# Fitting a nanobody to a DUF1840 protein, residue by residue

The starting design is a 124-residue nanobody (VHH) that lies against a mostly helical face of its target, a DUF1840 domain-containing protein from Burkholderiales. All structures and binding changes here are computed predictions, and none has been confirmed by measurement.

Target sequence: MLYRFKSQASADVVMLEPSARHLLEIIGKRPGAPGVITVDQMPAAISALEAAVASEAKMANHGNHDAHAVEDHDARAEQEHVSLHQRVTPLLHMLKESHGEGKDIVWGT

Starting binder: QVQLQESGGGLVQAGGSLRLSCTTSGRGVIIASISWFRQAPGEEREFVGAILLRGGSTYYADSVKGRFTISRDNAKNTFYLQMNSLKTEDTAVYYCAAMARDAYSSRKIYNWYWGQGTQVTVSS

Computed backbone of the complex, before any changes:
Amino acid sequence: MLYRFKSQASADVVMLEPSARHLLEIIGKRPGAPGVITVDQMPAAISALEAAVASEAKMANHGNHDAHAVEDHDARAEQEHVSLHQRVTPLLHMLKESHGEGKDIVWGT
Amino acid sequence: QVQLQESGGGLVQAGGSLRLSCTTSGRGVIIASISWFRQAPGEEREFVGAILLRGGSTYYADSVKGRFTISRDNAKNTFYLQMNSLKTEDTAVYYCAAMARDAYSSRKIYNWYWGQGTQVTVSS
């Protein structure tokens, strides 16, 4: 299942449900339901995503390479191996653009 | 699996200070970060701040920068939210949350774990 995030300030951001659920949880939203990120909420959401990305980056910079050996062939599970930074980047850009233009972000219409 | 327990909430006058604690426990987990969120009556959860366990970097929402500080007790896996210059708008249930993964799984998938919350009430 795909999530589609929409804002009048930018193009839509589309992602698979496992990724969307993870990002929504990071910013304090309930996954699995329609929702909104209001302009007032965007600075806190940006900070939350940046903190989570930095946290994963710090853990990865340990120089351990065995984290790449995942045996699950489910497409959703394979999507979960993409770095958080890569998954966050489109929504983070949407948040920054939407905050600058004063436009809410919605999903689930 | 990680368990989180908040404590230190209560009633405080505007301009006052309060320190919240978050105690983490759990065998076989690797915690990457501890975050604080808050939820005011009738509102959604709002990110307050985070501390990264590796390196100790901190992040704060703009609404609390300069007033709130997150710190860690190195000996106890206990994390603090020091709240200074409190305003009535800071009234909320405060939650700590962990971004953590199973230390024994070959899959390095981080999940979020939430505490039960502690009430902070700021009166004028």

Residues are numbered sequentially along each chain, not by an antibody scheme.

Much of the binder rests along one target helix. Framework residue F47 covers target A44, S47 and A48. In CDR2, Y59 meets target A51 and A54, L52 meets target A54 and S55, and R54 reaches target K58, M59 and H62. A32 in CDR1, along with M99 and Y110 in CDR3, leans on the same helix.

A second patch spans target E25 to K29 and engages the binder's F37, E44, R45, W112 and W114. Elsewhere, binder R107 and K108 form salt bridges with target E80 and D66, respectively.

Each variant makes one replacement in the binder and is compared with the parent, meaning the best design so far.

## A32->S

Relative to the parent, A32->S is predicted to strongly disfavor complex formation. The alanine's methyl group sits against target S55 and M59, whereas the serine variant has no reliable modelled placement. Serine is only slightly larger, so the cost may lie in burying a hydroxyl without a good partner.

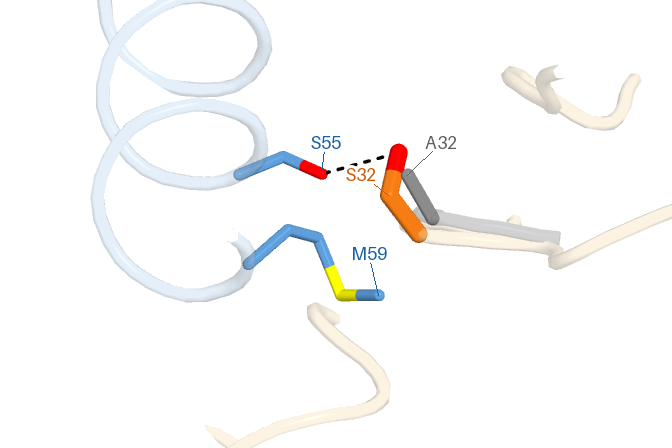
A32->S beside target S55 and M59, with the old side chain in gray, the new one in orange and target residues in blue. Throughout, dashed lines are the polar contacts of just the one model drawn; the text counts only contacts that most of the models share.

## A32->F

The A32->F variant is expected to bind far more weakly than the parent. Phenylalanine keeps this CDR1 position nonpolar, yet the binding mode again becomes uncertain. A ring probably cannot fit where a methyl group meets target S55 and M59.

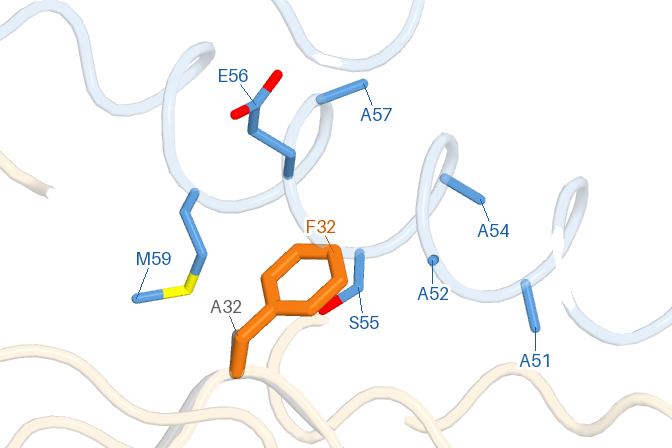
A32->F laid onto the parent's pose, near target residues including S55, E56 and M59.

## Y110->H

The modelled complex bearing Y110->H is likely much looser than the parent's. The tyrosine in CDR3 lies against target E56 and M59, while the histidine variant yields no trustworthy contacts. Its smaller, more polar ring may cover the methionine less well.

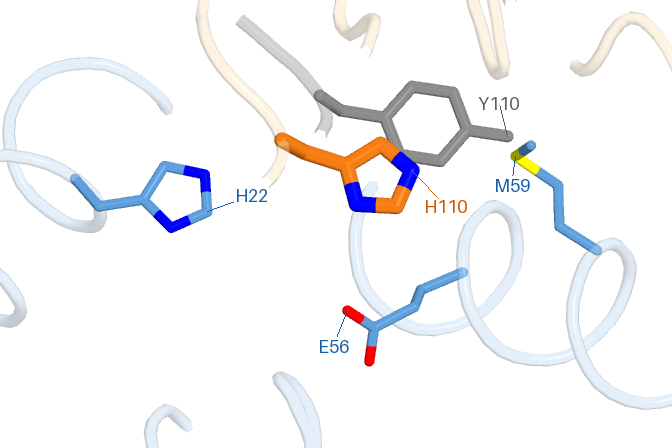
Y110->H with target H22, E56 and M59.

## R54->I

Relative to the parent, R54->I is predicted to strongly favor complex formation. In CDR2, arginine rests on target K58, M59 and H62 and hydrogen-bonds to that histidine. Isoleucine touches the same residues without the hydrogen bond.

The contacts alone do not explain the gain. Plausibly, isoleucine removes a positive charge from beside target K58 and offers target M59 a nonpolar neighbor that is easier to take out of water. This variant becomes the parent.

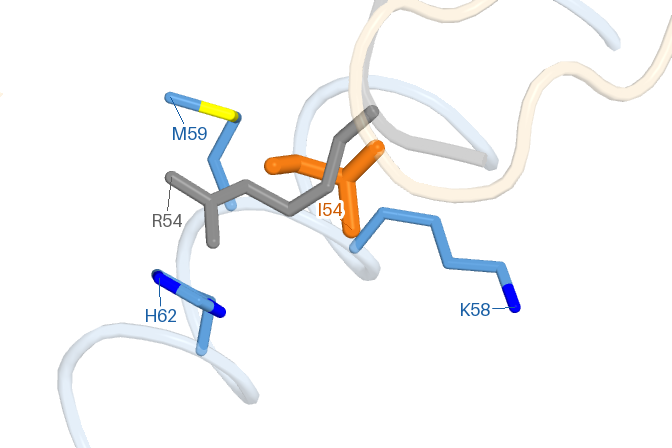
R54->I with target K58, M59 and H62.

## A50->Q

The A50->Q variant is expected to bind much more weakly than its new parent. This CDR2 alanine only grazes target A51, and with glutamine the binder cannot be placed with confidence. A light contact need not mean spare room: the longer, polar side chain may run into the helix.

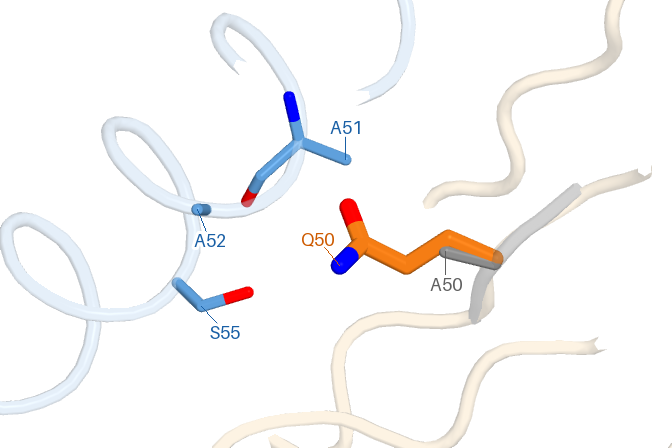
A50->Q overlaid on the parent's pose, with target A51, A52 and S55.

## S33->T

With S33->T, the computed complex is much looser than with the parent. Both serine and threonine at this CDR1 position hydrogen-bond to target S55, so the differences lie nearby. The backbone of binder A32 gains a hydrogen bond to target S55, and binder L52 reaches target K58. However, binder Y59 loses target A54, and binder M99 loses target S55 and E56.

The extra methyl group may nudge the binder enough to cost more packing than the new contacts repay.

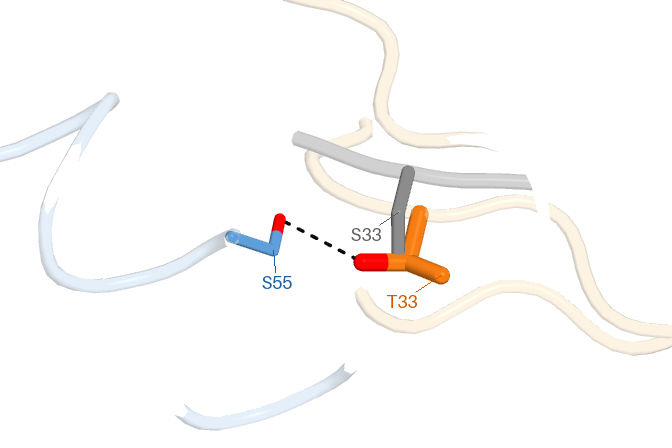
S33->T beside target S55.

## W112->S

Compared with the parent, W112->S is predicted to disfavor complex formation by a wide margin. The tryptophan in CDR3 covers target E25 and I26, and the serine variant finds no dependable pose. Such a short, polar side chain probably leaves that surface uncovered.

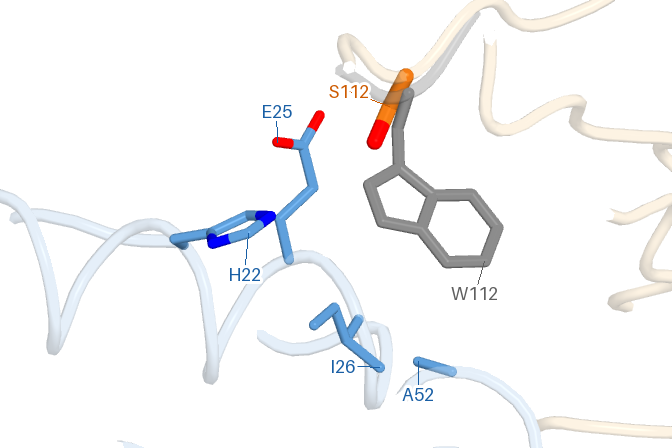
W112->S laid onto the parent's pose, with target H22, E25, I26 and A52.

## A32->D

The A32->D variant is expected to show far weaker binding than the parent. Alanine's fit against target S55 and M59 gives way to an uncertain pose. Aspartate would bring a charge close to the methionine and might also repel target E56. Taken with serine and phenylalanine, this suggests that the site needs a side chain both small and nonpolar.

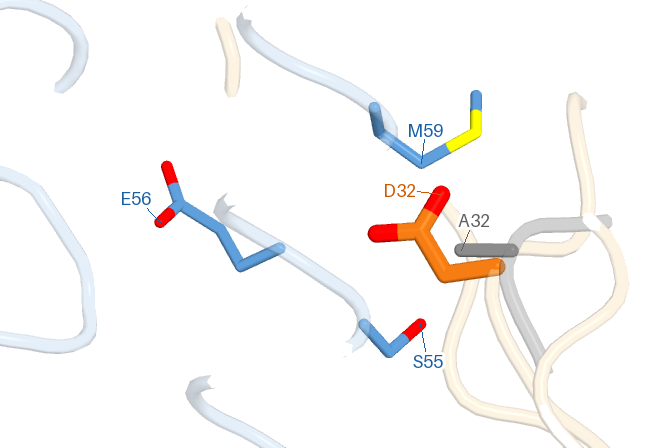
A32->D with target S55, E56 and M59.

## K108->R

The modelled complex bearing K108->R is likely about as tight as the parent's. Although this CDR3 lysine pairs with target D66 in the starting design, in the current parent it merely brushes target H81, as does arginine. Exchanging one positive residue for another at so slight a contact apparently matters little. The parent keeps its lysine.

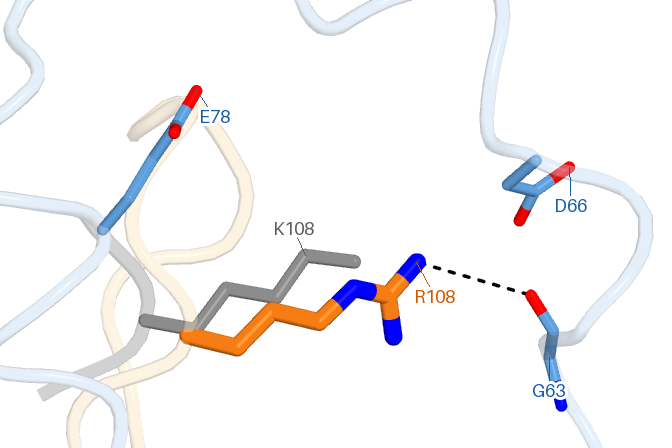
K108->R with target G63, D66 and E78.

## Y59->L

Relative to the parent, Y59->L strongly disfavors complex formation in the prediction. The CDR2 tyrosine spreads across target E50, A51 and A54, whereas leucine contacts target S47 instead. Alanines leave a fairly flat surface on a helix, which a broad ring probably covers better than a shorter, branched chain.

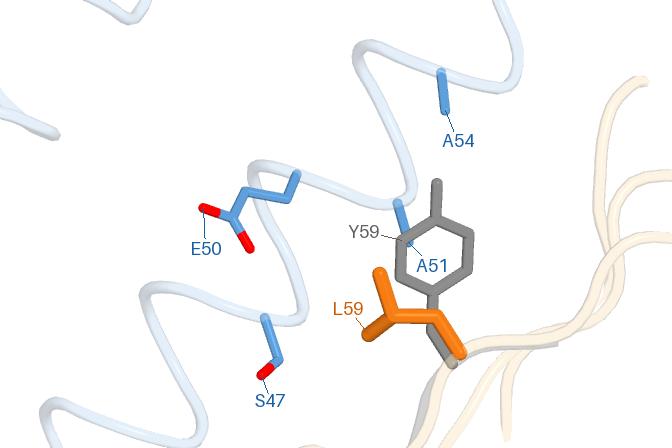
Y59->L with target S47, E50, A51 and A54.

## Y110->D

The Y110->D variant is predicted to bind far more weakly than the parent. The ring that lies on target E56 and M59 is gone, and no convincing pose emerges. Repulsion from target E56 could contribute, but histidine also fares badly here, so loss of tyrosine's broad surface is the simpler shared explanation.

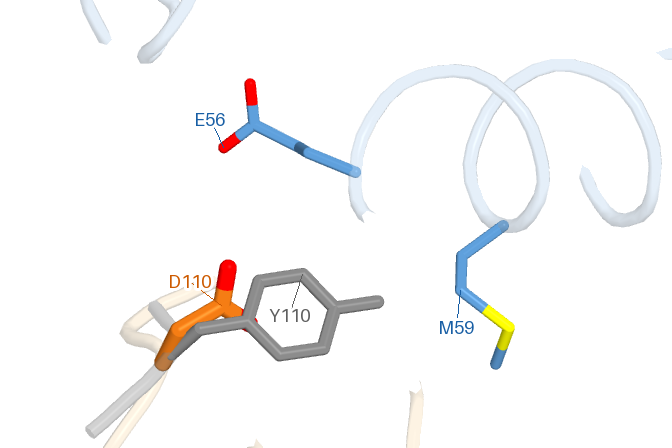
Y110->D superimposed on the parent's pose, with target E56 and M59.

## L52->Y

The complex bearing L52->Y is expected to be much looser than the parent's. Leucine in CDR2 sits on target A54 and S55. With tyrosine the binder adopts a different pose, in which the new side chain meets target S47, E50 and A51 and hydrogen-bonds to that glutamate. The ring is probably too large for the original site, and its hydrogen bond does not appear to make up for the lost fit.

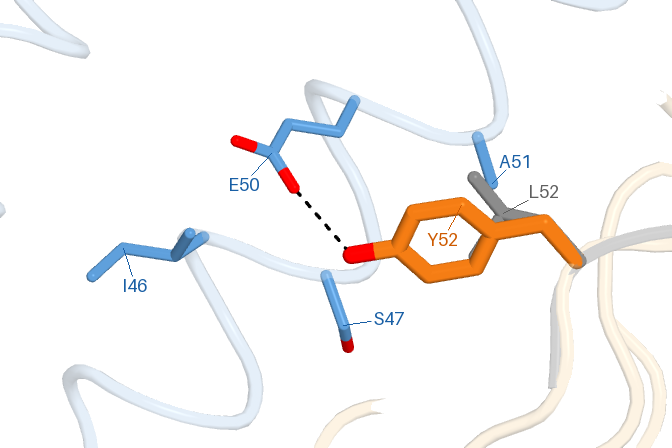
L52->Y with the parent laid onto the new pose, showing target I46, S47, E50 and A51.

## Y59->N

Against the parent, Y59->N is computed to strongly disfavor complex formation. Asparagine replaces the ring spanning target E50, A51 and A54, and the binder's placement becomes unreliable. Since neither nonpolar leucine nor polar asparagine can stand in, tyrosine's reach and flat shape seem to be what matter.

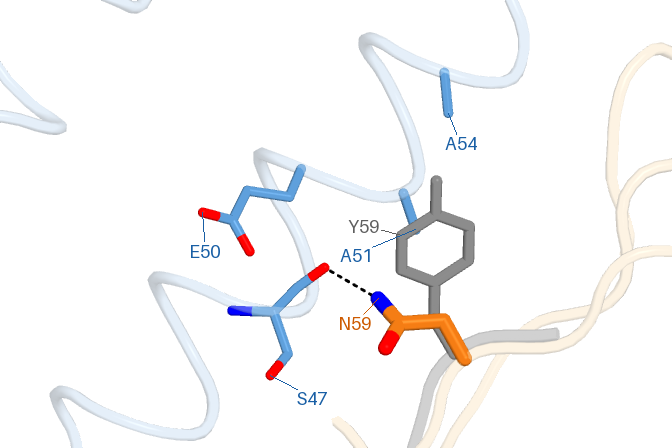
Y59->N with target S47, E50, A51 and A54.

## L52->I

The L52->I variant is expected to bind more weakly than the parent, though the drop is smaller than with tyrosine. Isoleucine keeps leucine's contacts with target A54 and S55 and adds target K58, so the contacts do not account for the loss. Branching closer to the backbone may simply fit this spot less comfortably.

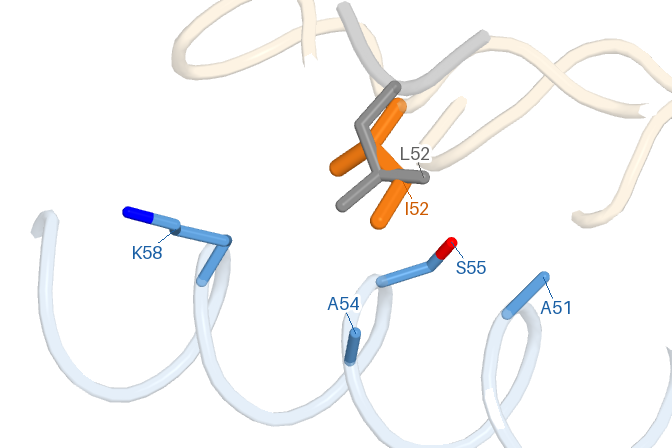
L52->I with target A51, A54, S55 and K58.

## S33->Y

The modelled complex bearing S33->Y is likely far looser than the parent's. Serine's hydrogen bond to target S55 is exchanged for tyrosine packing against target A52 and S55. The pose shifts, and binder M99 loses its hold on target A52, S55 and E56.

The ring appears to take over space that the methionine uses. Threonine also disturbs binder M99, which suggests that position 33 must stay small for its neighbor's sake.

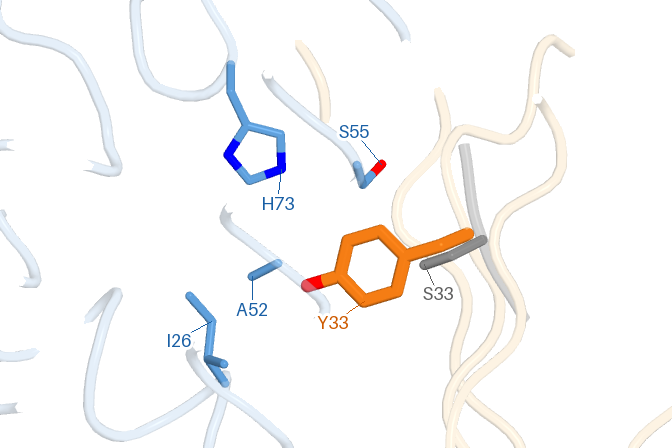
S33->Y with target I26, A52, S55 and H73.

## W112->M

Relative to the parent, W112->M is predicted to favor complex formation. Methionine keeps tryptophan's contact with target E25 but gives up target I26. Backbone hydrogen bonds appear between binder A32 and target S55, and between binder Y110 and target H22. Meanwhile, target S55 loses its hydrogen bond with binder S33 and its packing with binder M99.

A flexible methionine may let the loops settle while still supplying bulk that serine lacks. No single new bond can be credited, and the one from binder A32 also appears in the unfavorable S33->T variant. W112->M is carried forward.

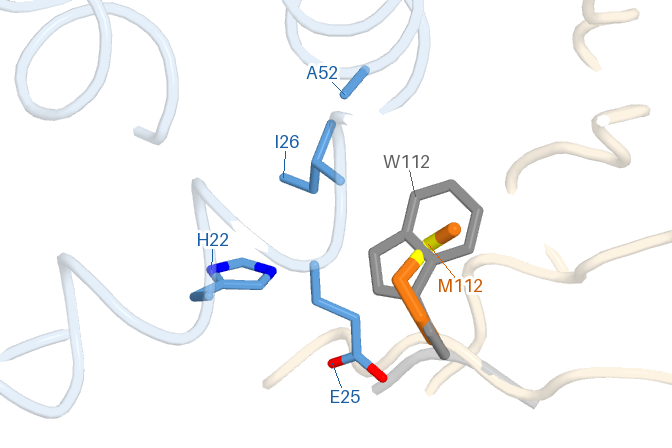
W112->M with target H22, E25, I26 and A52.

## The final design: R54->I + W112->M

The best design overall carries R54->I + W112->M. It is predicted to bind far better than the starting design, and its interface is modelled with confidence.

Final binder: QVQLQESGGGLVQAGGSLRLSCTTSGRGVIIASISWFRQAPGEEREFVGAILLIGGSTYYADSVKGRFTISRDNAKNTFYLQMNSLKTEDTAVYYCAAMARDAYSSRKIYNMYWGQGTQVTVSS

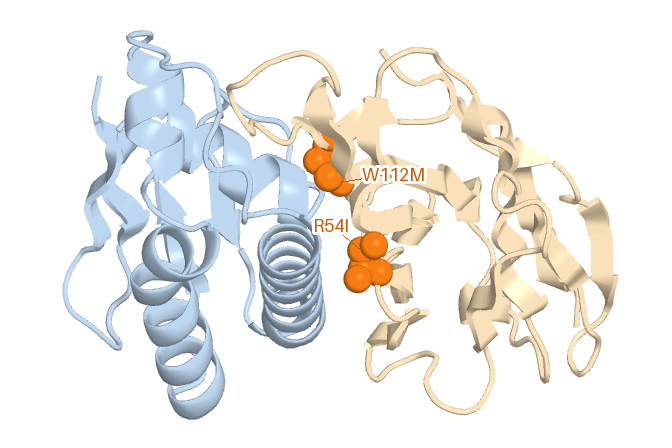
The whole final complex, with the target in pale blue, the binder in pale orange and the side chains from R54->I + W112->M as orange spheres.

## What this target wants from a binder

The predictions favor close, largely nonpolar packing along the target helix from A44 to H62. On the binder, that means small alanines at 32 and 50, leucine at 52, and broad tyrosine rings at 59 and 110. Isoleucine is preferred to arginine at 54, beside target K58 and M59. Serine is preferred at 33, apparently because it leaves room for binder M99, since its own hydrogen bond is absent from the final model.

At the patch around target E25, binder position 112 does best with methionine, a sizeable but flexible nonpolar side chain. The binder's F37, E44, R45 and W114 complete that patch, while F47 and M99 hold the helix, though no variant tests these positions. Lysine and arginine serve about equally at binder position 108.

The predictions argue against adding bulk at binder positions 32, 33, 50 or 52, or moving the branch point at 52. They also disfavor polarity or charge at 32, smaller substitutes for the tyrosines at 59 and 110, and cutting 112 back to serine. Throughout, they seem to reward a well-matched shape more than any individual hydrogen bond.